# Substitutions in a minibinder against a putative pre-16S rRNA nuclease

The target was a putative pre-16S rRNA nuclease from Actinomycetota: MDAQERSERPDPATDPGRGRRLGIDVGSVRIGVASSDPDGILATPVETVPRAKKVPRGTVSPDIARIAEIVREYEAVEVIVGLPRTLRGEKGSAATAAIAFAERLRREIPDVAIRLSDERLTTVSAARALRDSGVRARGQRQVIDQAAAVSILQGWLDERSAVMRSVGEAESATSSGDDA

The starting design was a 67-residue minibinder: SERDLRGARRQARILLRFYEGHLQVARDDGATPPARAIIASLERMMPKAEDYIERLEREVRRARAAQ

Here is the predicted structure of the unmutated complex.
């Protein structure tokens, strides 16, 4: 199955309602984390979590454990994991890594929706390209490490807002027609 | 509550500083397509964050006056 066939988009039928969202960019070395306000207007940076390299048998990896702590702290109702558009690199590995990370998160926090969001936005690709290009941060290390996560989450929030507005307009039009 | 409003304001200010840093990194990278896309996006988003902060500042003042 193509990795992009695993992707999701905001859907009124499965939307968890009002509440904070987290956005996650799973990099090879570090994970960028972003969060939203409860109304889903702005994505803001939260932190950078180191990827766990070797995980003791029978334990939750430290990166998964830290993300789960952030979910509880922010009372997040939904977690958005970026799904890279290409399976480029070693073993087609970036999309595979994001999917595997999302599945591990689902096992650790089963009561919170975990979405794989197709990275269709050029700003997500651009943020990852800058991070990977070796551009000097000039004291902006956290910006480089977290920018993709902020962009992933903001894109989800913007699309969600548009979808919810579209549903509201359709319902109003239907209601007005019924009255007439 | 005033506490929630101050929290939201603090987070929006953090975001604005984050946008400023991201803009600087993109501008230092030059005119590459990724850099141009980021700059265009931030030029749209930064005024929205600024407007939101101004609104939150007004709401904090109103909440204090009601005490």
């Amino acid at each position: 199955m193509d990795a992009q066939e695993r992707s999701e988009r905001p859907d009124p039928a499965t939307d968890p309602g009002r509440g904070r969202r987290l956005g996650i960019d799973v990099g090879s070395v570090r994970i960028g984390v972003a969060s939203s306000d409860p109304d889903g207007i702005l994505a803001t940076p939260v932190e950078t979590v180191p990827r766990a390299k070797k995980v003791p048998r029978g334990t939750v990896s430290p990166d998964i454990a830290r993300i789960a702590e952030i979910v509880r702290e922010y009372e997040a109702v939904e977690v958005i994991v970026g799904l890279p558009r290409t399976l480029r690199g070693e073993k087609g590995s970036a999309a595979t890594a994001a999917i595997a990370f999302a599945e591990r998160l689902r096992r650790e926090i089963p009561d919170v929706a975990i979405r794989l969001s197709d990275e269709r936005l050029t700003t997500v690709s651009a943020a990852r390209a800058l991070r990977d290009s070796g551009v000097r941060a000039r004291g902006q290390r956290q910006v480089i490490d977290q920018a993709a996560a902020v962009s992933i989450l903001q894109g989800w929030l913007d699309e969600r807002s548009a979808v919810m507005r579209s549903v509201g307009e359709a319902e109003s039009a239907t209601s007005s027609g019924d009255d007439a | 509550s005033e506490r929630d409003l101050r929290g939201a304001r603090r987070q929006a200010r953090i975001l604005l500083r984050f946008y400023e840093g991201h803009l600087q990194v993109a501008r230092d990278d030059g005119a590459t397509p990724p850099a141009r896309a980021i700059i265009a996006s931030l030029e749209r988003m930064m005024p929205k964050a600024e407007d939101y902060i101004e609104r939150l500042e007004r709401e904090v003042r109103r909440a204090r006056a009601a005490q």

The site on the target combined a strand and loop segment (Leu42 to Pro45), a largely nonpolar helical surface (including Ala126, Leu130, Val143, Ala147 and Val150) and a loop bearing Val135 and Arg138. The starting binder met it with Leu15, Phe18, His22, Val25, Asp28 and Asp29 from its first helix, and Pro34, Ile38, Met45 and Tyr52 from its second.

Each variant was made from, and compared with, the best design so far. All structures and binding effects were computed rather than measured, and may be mistaken.

## Gln11→Met and Phe18→Arg

Together, Gln11→Met and Phe18→Arg were predicted to weaken binding. Binder Gln11 had only grazed target Thr44, whereas Phe18 had rested against target Pro45, Val143, Gln146, Ala147 and Val150. A charge probably suited that mostly nonpolar patch poorly, but the variant could not be placed reliably and neither substitution was tested alone.

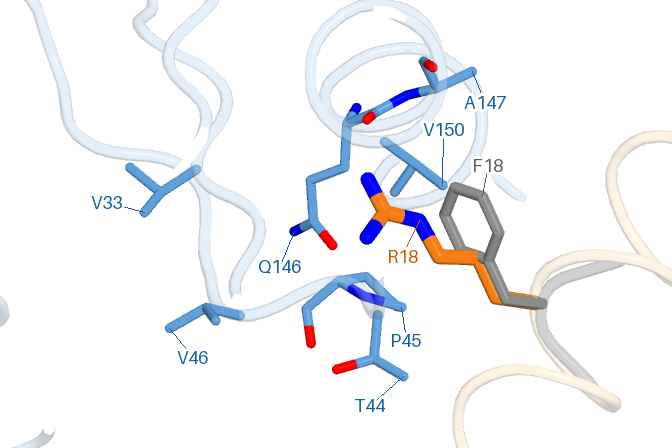
Phe18→Arg overlaid on the earlier pose, with the old side chain in gray, the new one in orange and target residues, including Pro45, Ala147 and Val150, in blue. Each close-up shows one of several predicted models, with close polar atoms joined by dashes; the text counts only contacts that most of the models share.

## His22→Met

His22→Met was predicted to leave binding about unchanged and was not kept. The histidine had touched target Val143 and Ala147. Methionine might serve similarly against these nonpolar residues, although the variant's pose was too uncertain to tell.

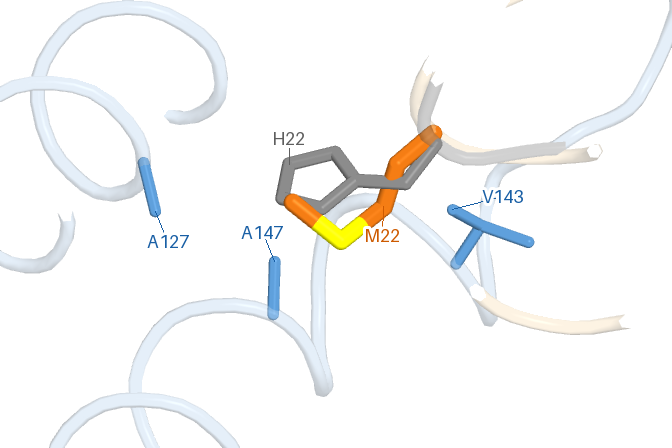
His22→Met near target Ala127, Val143 and Ala147.

## Phe18→His and Pro34→Tyr

Pairing Phe18→His with Pro34→Tyr gave a predicted loss. It put a smaller, more polar ring at binder position 18 and a bulky one where proline had met target Ala126 and Ala129. No dependable pose emerged, and either change could have been responsible.

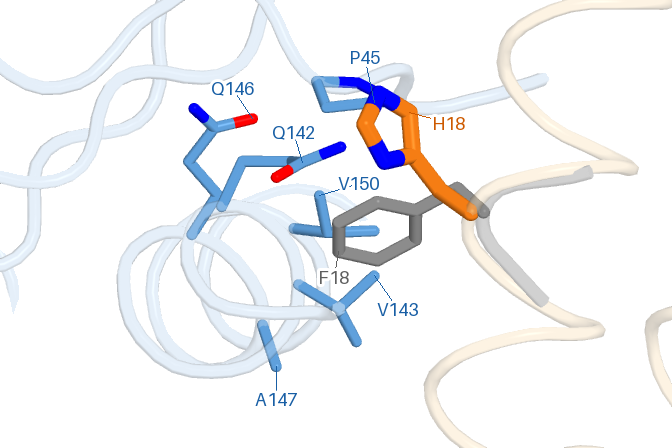
Phe18→His overlaid on the earlier pose, near target Pro45, Val143 and Val150.

## Asp28→Asn

Asp28→Asn was expected to hurt binding. The aspartate had formed a salt bridge with target Arg138. Asparagine has a similar shape but no charge, so losing that attraction was a plausible cause, though the new contacts were unresolved.

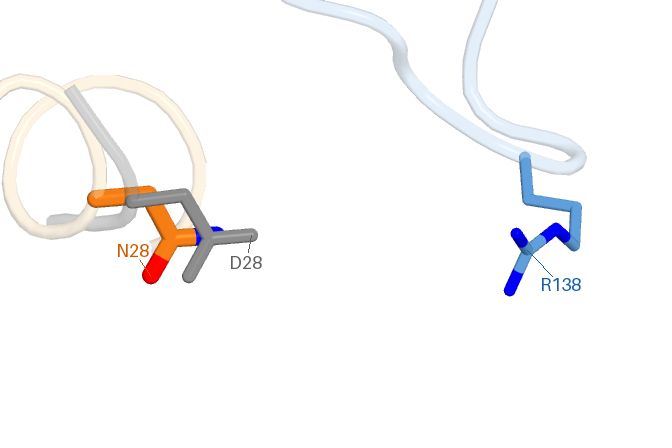
Asp28→Asn beside target Arg138.

## Phe18→Leu

The Phe18→Leu variant was predicted to bind more weakly. Its placement was uncertain, but the result suggested that hydrophobicity alone was insufficient. Leucine probably could not cover the target surface from Pro45 to Val150 as the broad aromatic ring had.

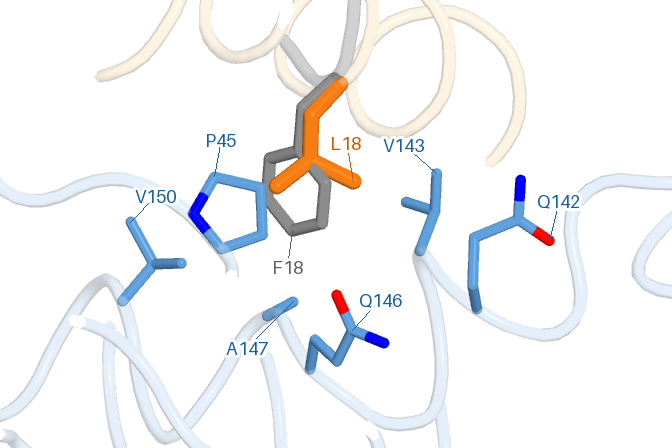
Phe18→Leu overlaid on the earlier pose, near target Pro45, Gln146 and Val150.

## Leu15→Gln

Leu15→Gln was predicted to diminish binding. The leucine had lain against target Leu42 and Thr44. A long, polar amide may have replaced that packing poorly, although no reliable pose was available to confirm this.

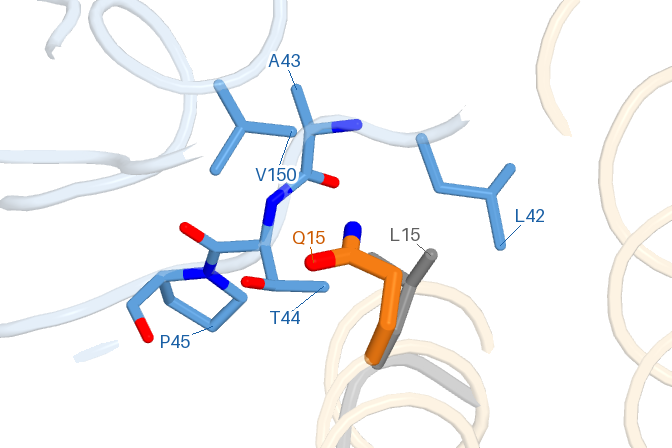
Leu15→Gln overlaid on the earlier pose, near target Leu42, Ala43 and Thr44.

## Gly21→Tyr and Tyr52→Ser

Combining Gly21→Tyr and Tyr52→Ser was expected to hurt. Binder Gly21 had lightly brushed target Gln140 and Val143, while binder Tyr52 had leaned on target Leu42. Crowding at the first position or lost packing at the second could have contributed; the modelled complex was too uncertain to distinguish them.

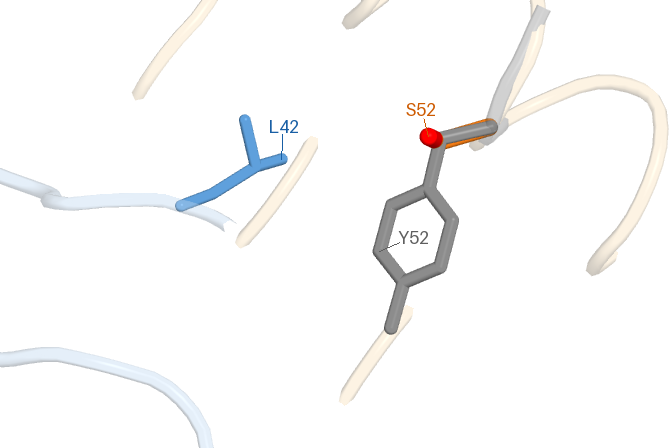
Tyr52→Ser overlaid on the earlier pose, beside target Leu42.

## Leu15→Ile

Leu15→Ile produced a predicted loss. Isoleucine branches closer to the backbone than leucine, which may have fitted less well in the helix or against target Leu42 and Thr44. Its own contacts could not be established.

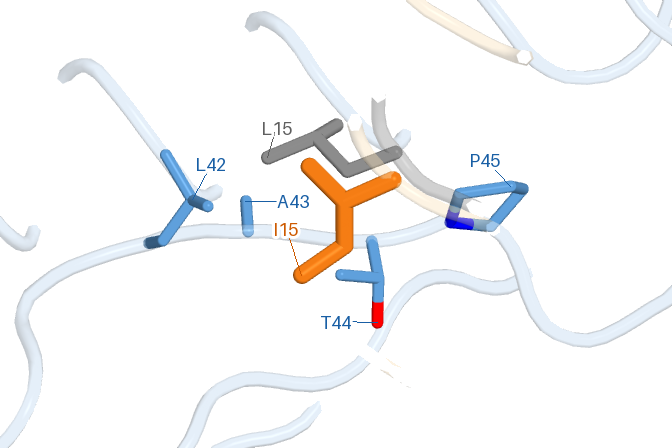
Leu15→Ile beside target Leu42 to Pro45.

## Phe18→Thr

Phe18→Thr was predicted to weaken binding, leaving the starting sequence as the best design so far. The pose was again unresolved. Small, polar threonine presumably left much of the target patch around Pro45, Val143 and Val150 uncovered.

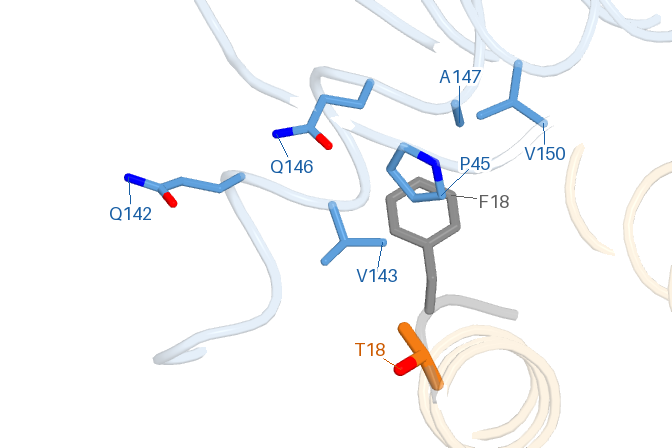
Phe18→Thr near target Pro45, Val143, Ala147 and Val150.

## Leu15→Ser

Leu15→Ser was predicted to strengthen binding and was carried forward. Serine kept the contact with target Leu42, exchanged packing against Thr44 for a hydrogen bond, and also bonded to the target backbone at Ala43. Elsewhere, hydrogen bonds appeared from binder Gln11 to target Arg20, and from binder Tyr19 to target Gln154 and the Ala43 backbone. A short hydroxyl side chain may have reached the strand's polar groups in a way that glutamine could not.

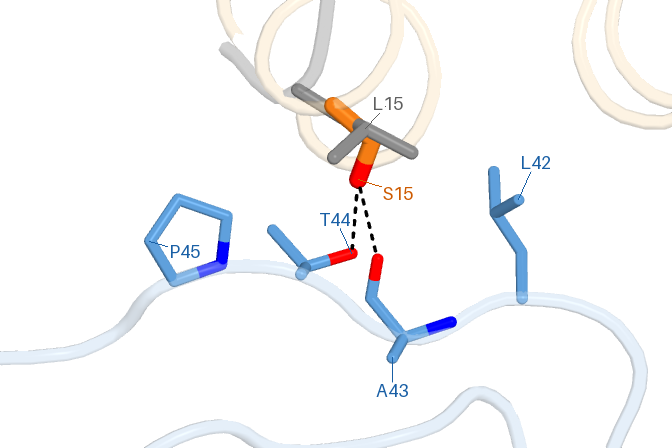
Leu15→Ser beside target Leu42, Ala43 and Thr44.

## Val25→Ile

Val25→Ile brought a predicted gain and joined Ser15 in the best design so far. Valine had touched target Leu130 and Val135; isoleucine retained Leu130 and traded Val135 for Gln140, Val143 and Ile144. Its extra carbon probably filled this largely nonpolar space better. Binder Tyr52 also gained a hydrogen bond to target Asp39.

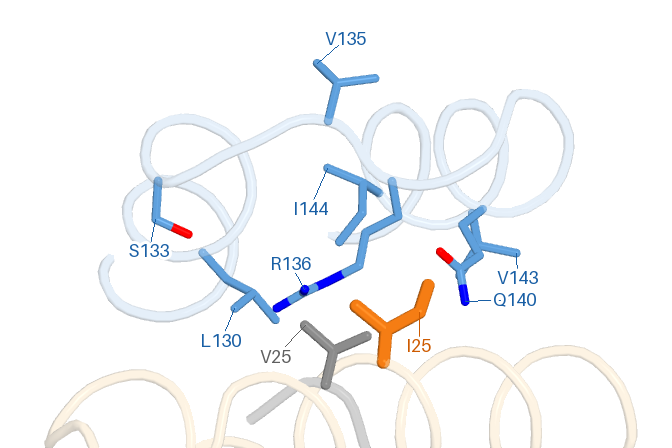
Val25→Ile among target Leu130, Val135, Gln140, Val143 and Ile144.

## Ala49→Arg

Ala49→Arg, in the second helix, was predicted to diminish binding. Arginine preserved alanine's contact with target Leu42 and added a salt bridge to target Asp158, while binder Tyr19 reached target Val150. However, the hydrogen bonds from binder Gln11 to target Arg20 and from binder Ser15 to target Thr44 disappeared, as did packing of binder Met45 against target Gln154. Accommodating the long side chain apparently cost more than the charge pair returned.

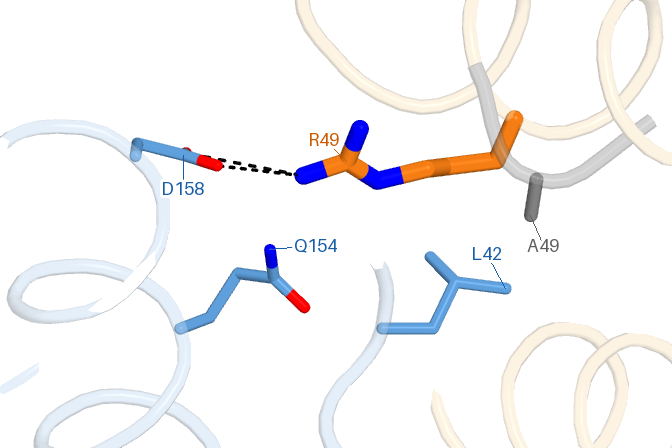
Ala49→Arg near target Leu42, Gln154 and Asp158.

## Ala35→Leu

Ala35→Leu caused a large predicted loss. The alanine, in the second helix, had made no persistent target contact, whereas leucine reached target Leu130. This added nonpolar contact did not explain the result.

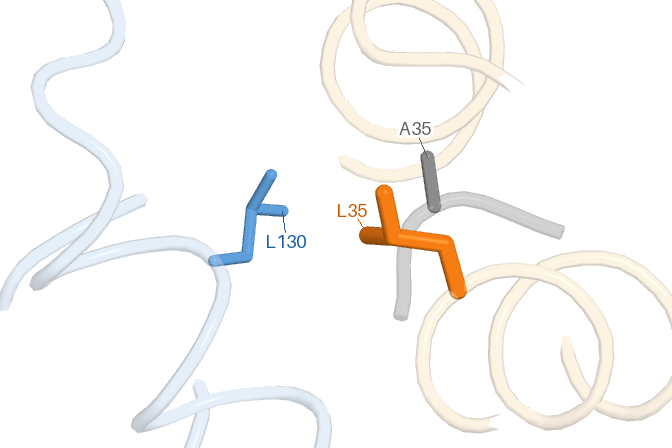
Ala35→Leu beside target Leu130.

## Asp29→Asn

Asp29→Asn was expected to make little difference and was not retained. The side chain's contact shifted from target Leu130 to Val135, and binder Tyr19 gained packing against target Val150. The negative charge at binder position 29 therefore seemed dispensable.

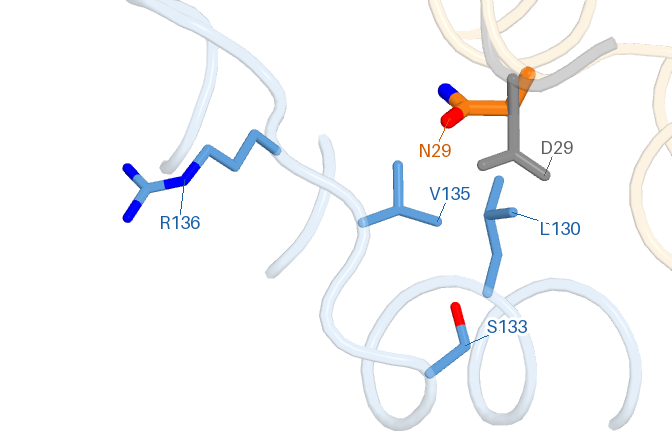
Asp29→Asn near target Leu130, Val135 and Arg136.

## Tyr19→Leu and Tyr52→Arg

The variant carrying Tyr19→Leu and Tyr52→Arg was predicted to bind far more weakly. Binder Tyr19 had hydrogen-bonded to target Gln154 and the Ala43 backbone, but leucine made no lasting contact. At binder position 52, arginine still touched target Ile41 and Leu42 but lacked tyrosine's hydrogen bonds to Asp37 and Asp39, despite its complementary charge. Binder Gln11 also lost target Arg20, and binder His22 lost its packing against target Val143. Either tyrosine, or both, may have mattered.

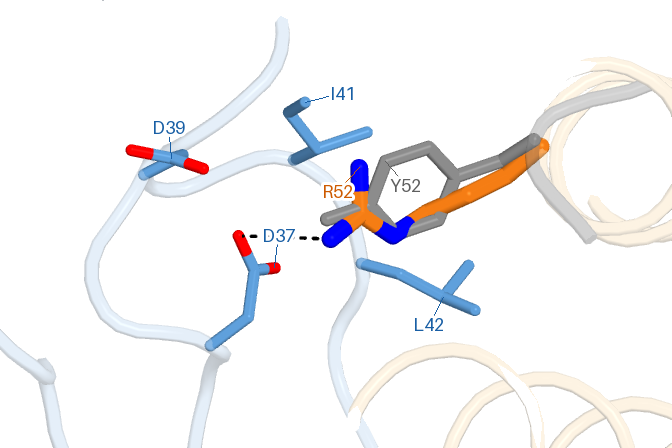
Tyr52→Arg near target Asp37, Asp39, Ile41 and Leu42.

## Asp29→Asn and Met46→Leu

Asp29→Asn with Met46→Leu was predicted to boost binding, and both were carried forward. Binder residue 29 again moved from target Leu130 to Val135, and binder Tyr19 gained packing against target Val150 and Gln154. Because Asp29→Asn alone had been neutral, the comparison pointed to Met46→Leu, by itself or in concert with Asn29. Neither methionine nor leucine at this second-helix position held a target contact, so the effect may have been indirect, perhaps through packing within the binder.

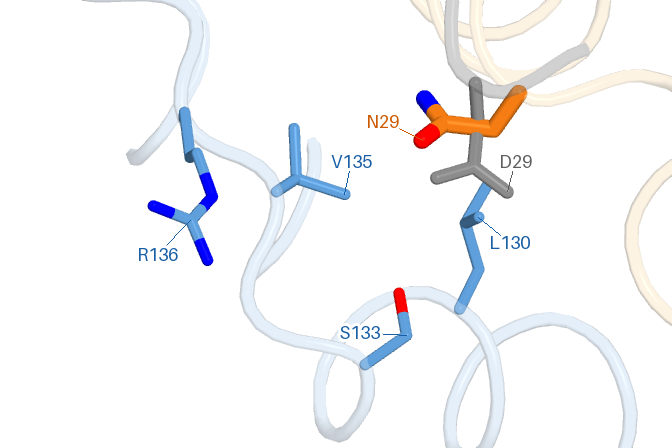
Asp29→Asn in the paired variant, near target Leu130, Val135 and Arg136.

## Ala35→Leu with Asn29 and Leu46 in place

On the updated design, Ala35→Leu was again expected to hurt, though less severely. Where alanine had lacked a stable contact, leucine only skimmed target Leu130. Binder Pro34 lost target Ala129, and binder Ile38 exchanged target Leu130 for Thr123, while binder Tyr19 gained a hydrogen bond to the target's Ala43 backbone. The added bulk may have disturbed the seating of the second helix.

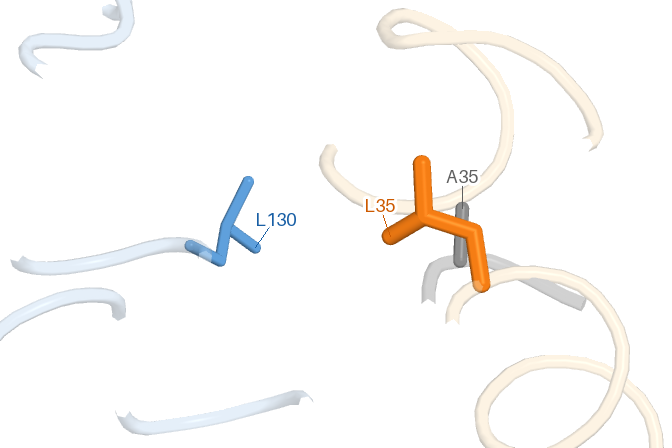
Ala35→Leu in the updated design, beside target Leu130.

## Ser15→Leu

Ser15→Leu, which restored the starting residue, gave a large predicted gain and was kept. Leucine maintained contact with target Leu42 but gave up serine's hydrogen bond to the Ala43 backbone. Binder Gln11 gained a hydrogen bond to target Asp37, and binder Asp4 formed a salt bridge with target Arg18 while approaching the like-charged target Asp39. Binder Tyr19 lost its contacts with target Val150 and Gln154.

The local contacts did not explain why the preference at position 15 reversed. The intervening substitutions may have changed how the first helix sat on the target.

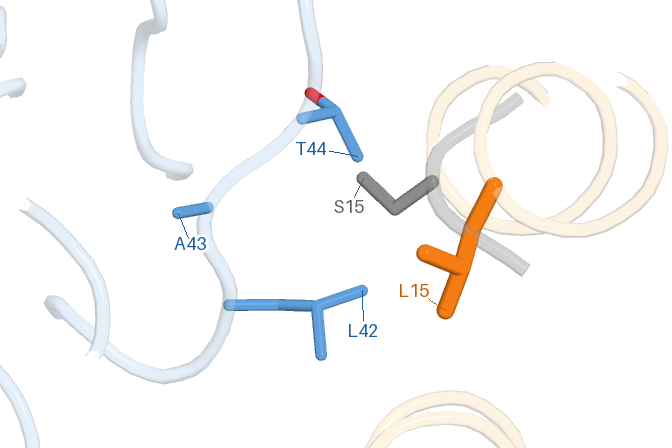
Ser15→Leu beside target Leu42, Ala43 and Thr44.

## The final design

The best design overall carried Val25→Ile, Asp29→Asn and Met46→Leu: SERDLRGARRQARILLRFYEGHLQIARDNGATPPARAIIASLERMLPKAEDYIERLEREVRRARAAQ

It was predicted to bind far more tightly than the starting design, and its interface was modelled with confidence.

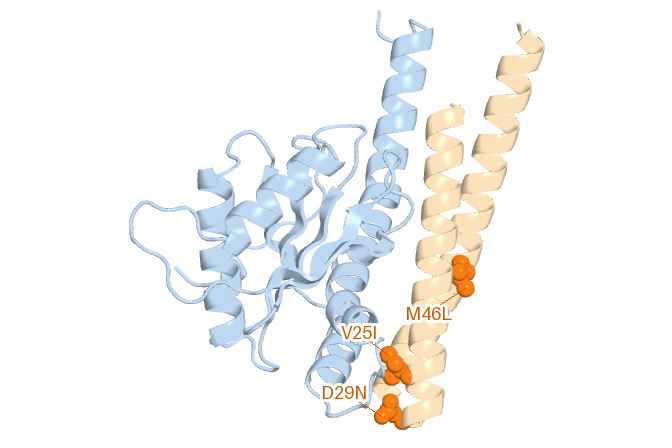
The final complex, with the target in pale blue, the binder in pale orange and side chains that differ from the start as orange spheres.

## What the predictions favored

The predictions favored a nonpolar center built on binder Phe18, whose ring spanned target Pro45 and the helix from Val143 to Val150. Every variant replacing it was a predicted loss. Nearby, isoleucine was preferred to valine at binder position 25, against target Val143 and Ile144. Binder position 15 favored leucine against target Leu42 in the final context, although serine had been preferred earlier, so a settled position was worth retesting after other changes. Binder Pro34 and Ile38 covered the target helix around Ala126, and binder Leu46, paired with Asn29, was expected to help without steadily touching the target.

Polar groups surrounded this center. Binder Gln11 and Tyr52 hydrogen-bonded to target Asp37 and Asp39, respectively. Binder Asp4, Lys48 and Arg55 formed salt bridges with target Arg18, Asp158 and Asp39, in that order, although these binder positions were never varied. The predictions also favored keeping binder Asp28, even though its initial salt bridge was absent from the final interface.

The binder changes to avoid, on these predictions, were smaller or more polar residues at 18, glutamine or isoleucine at 15, leucine in place of Ala35, arginine in place of Ala49, and the joint replacement of Tyr19 and Tyr52.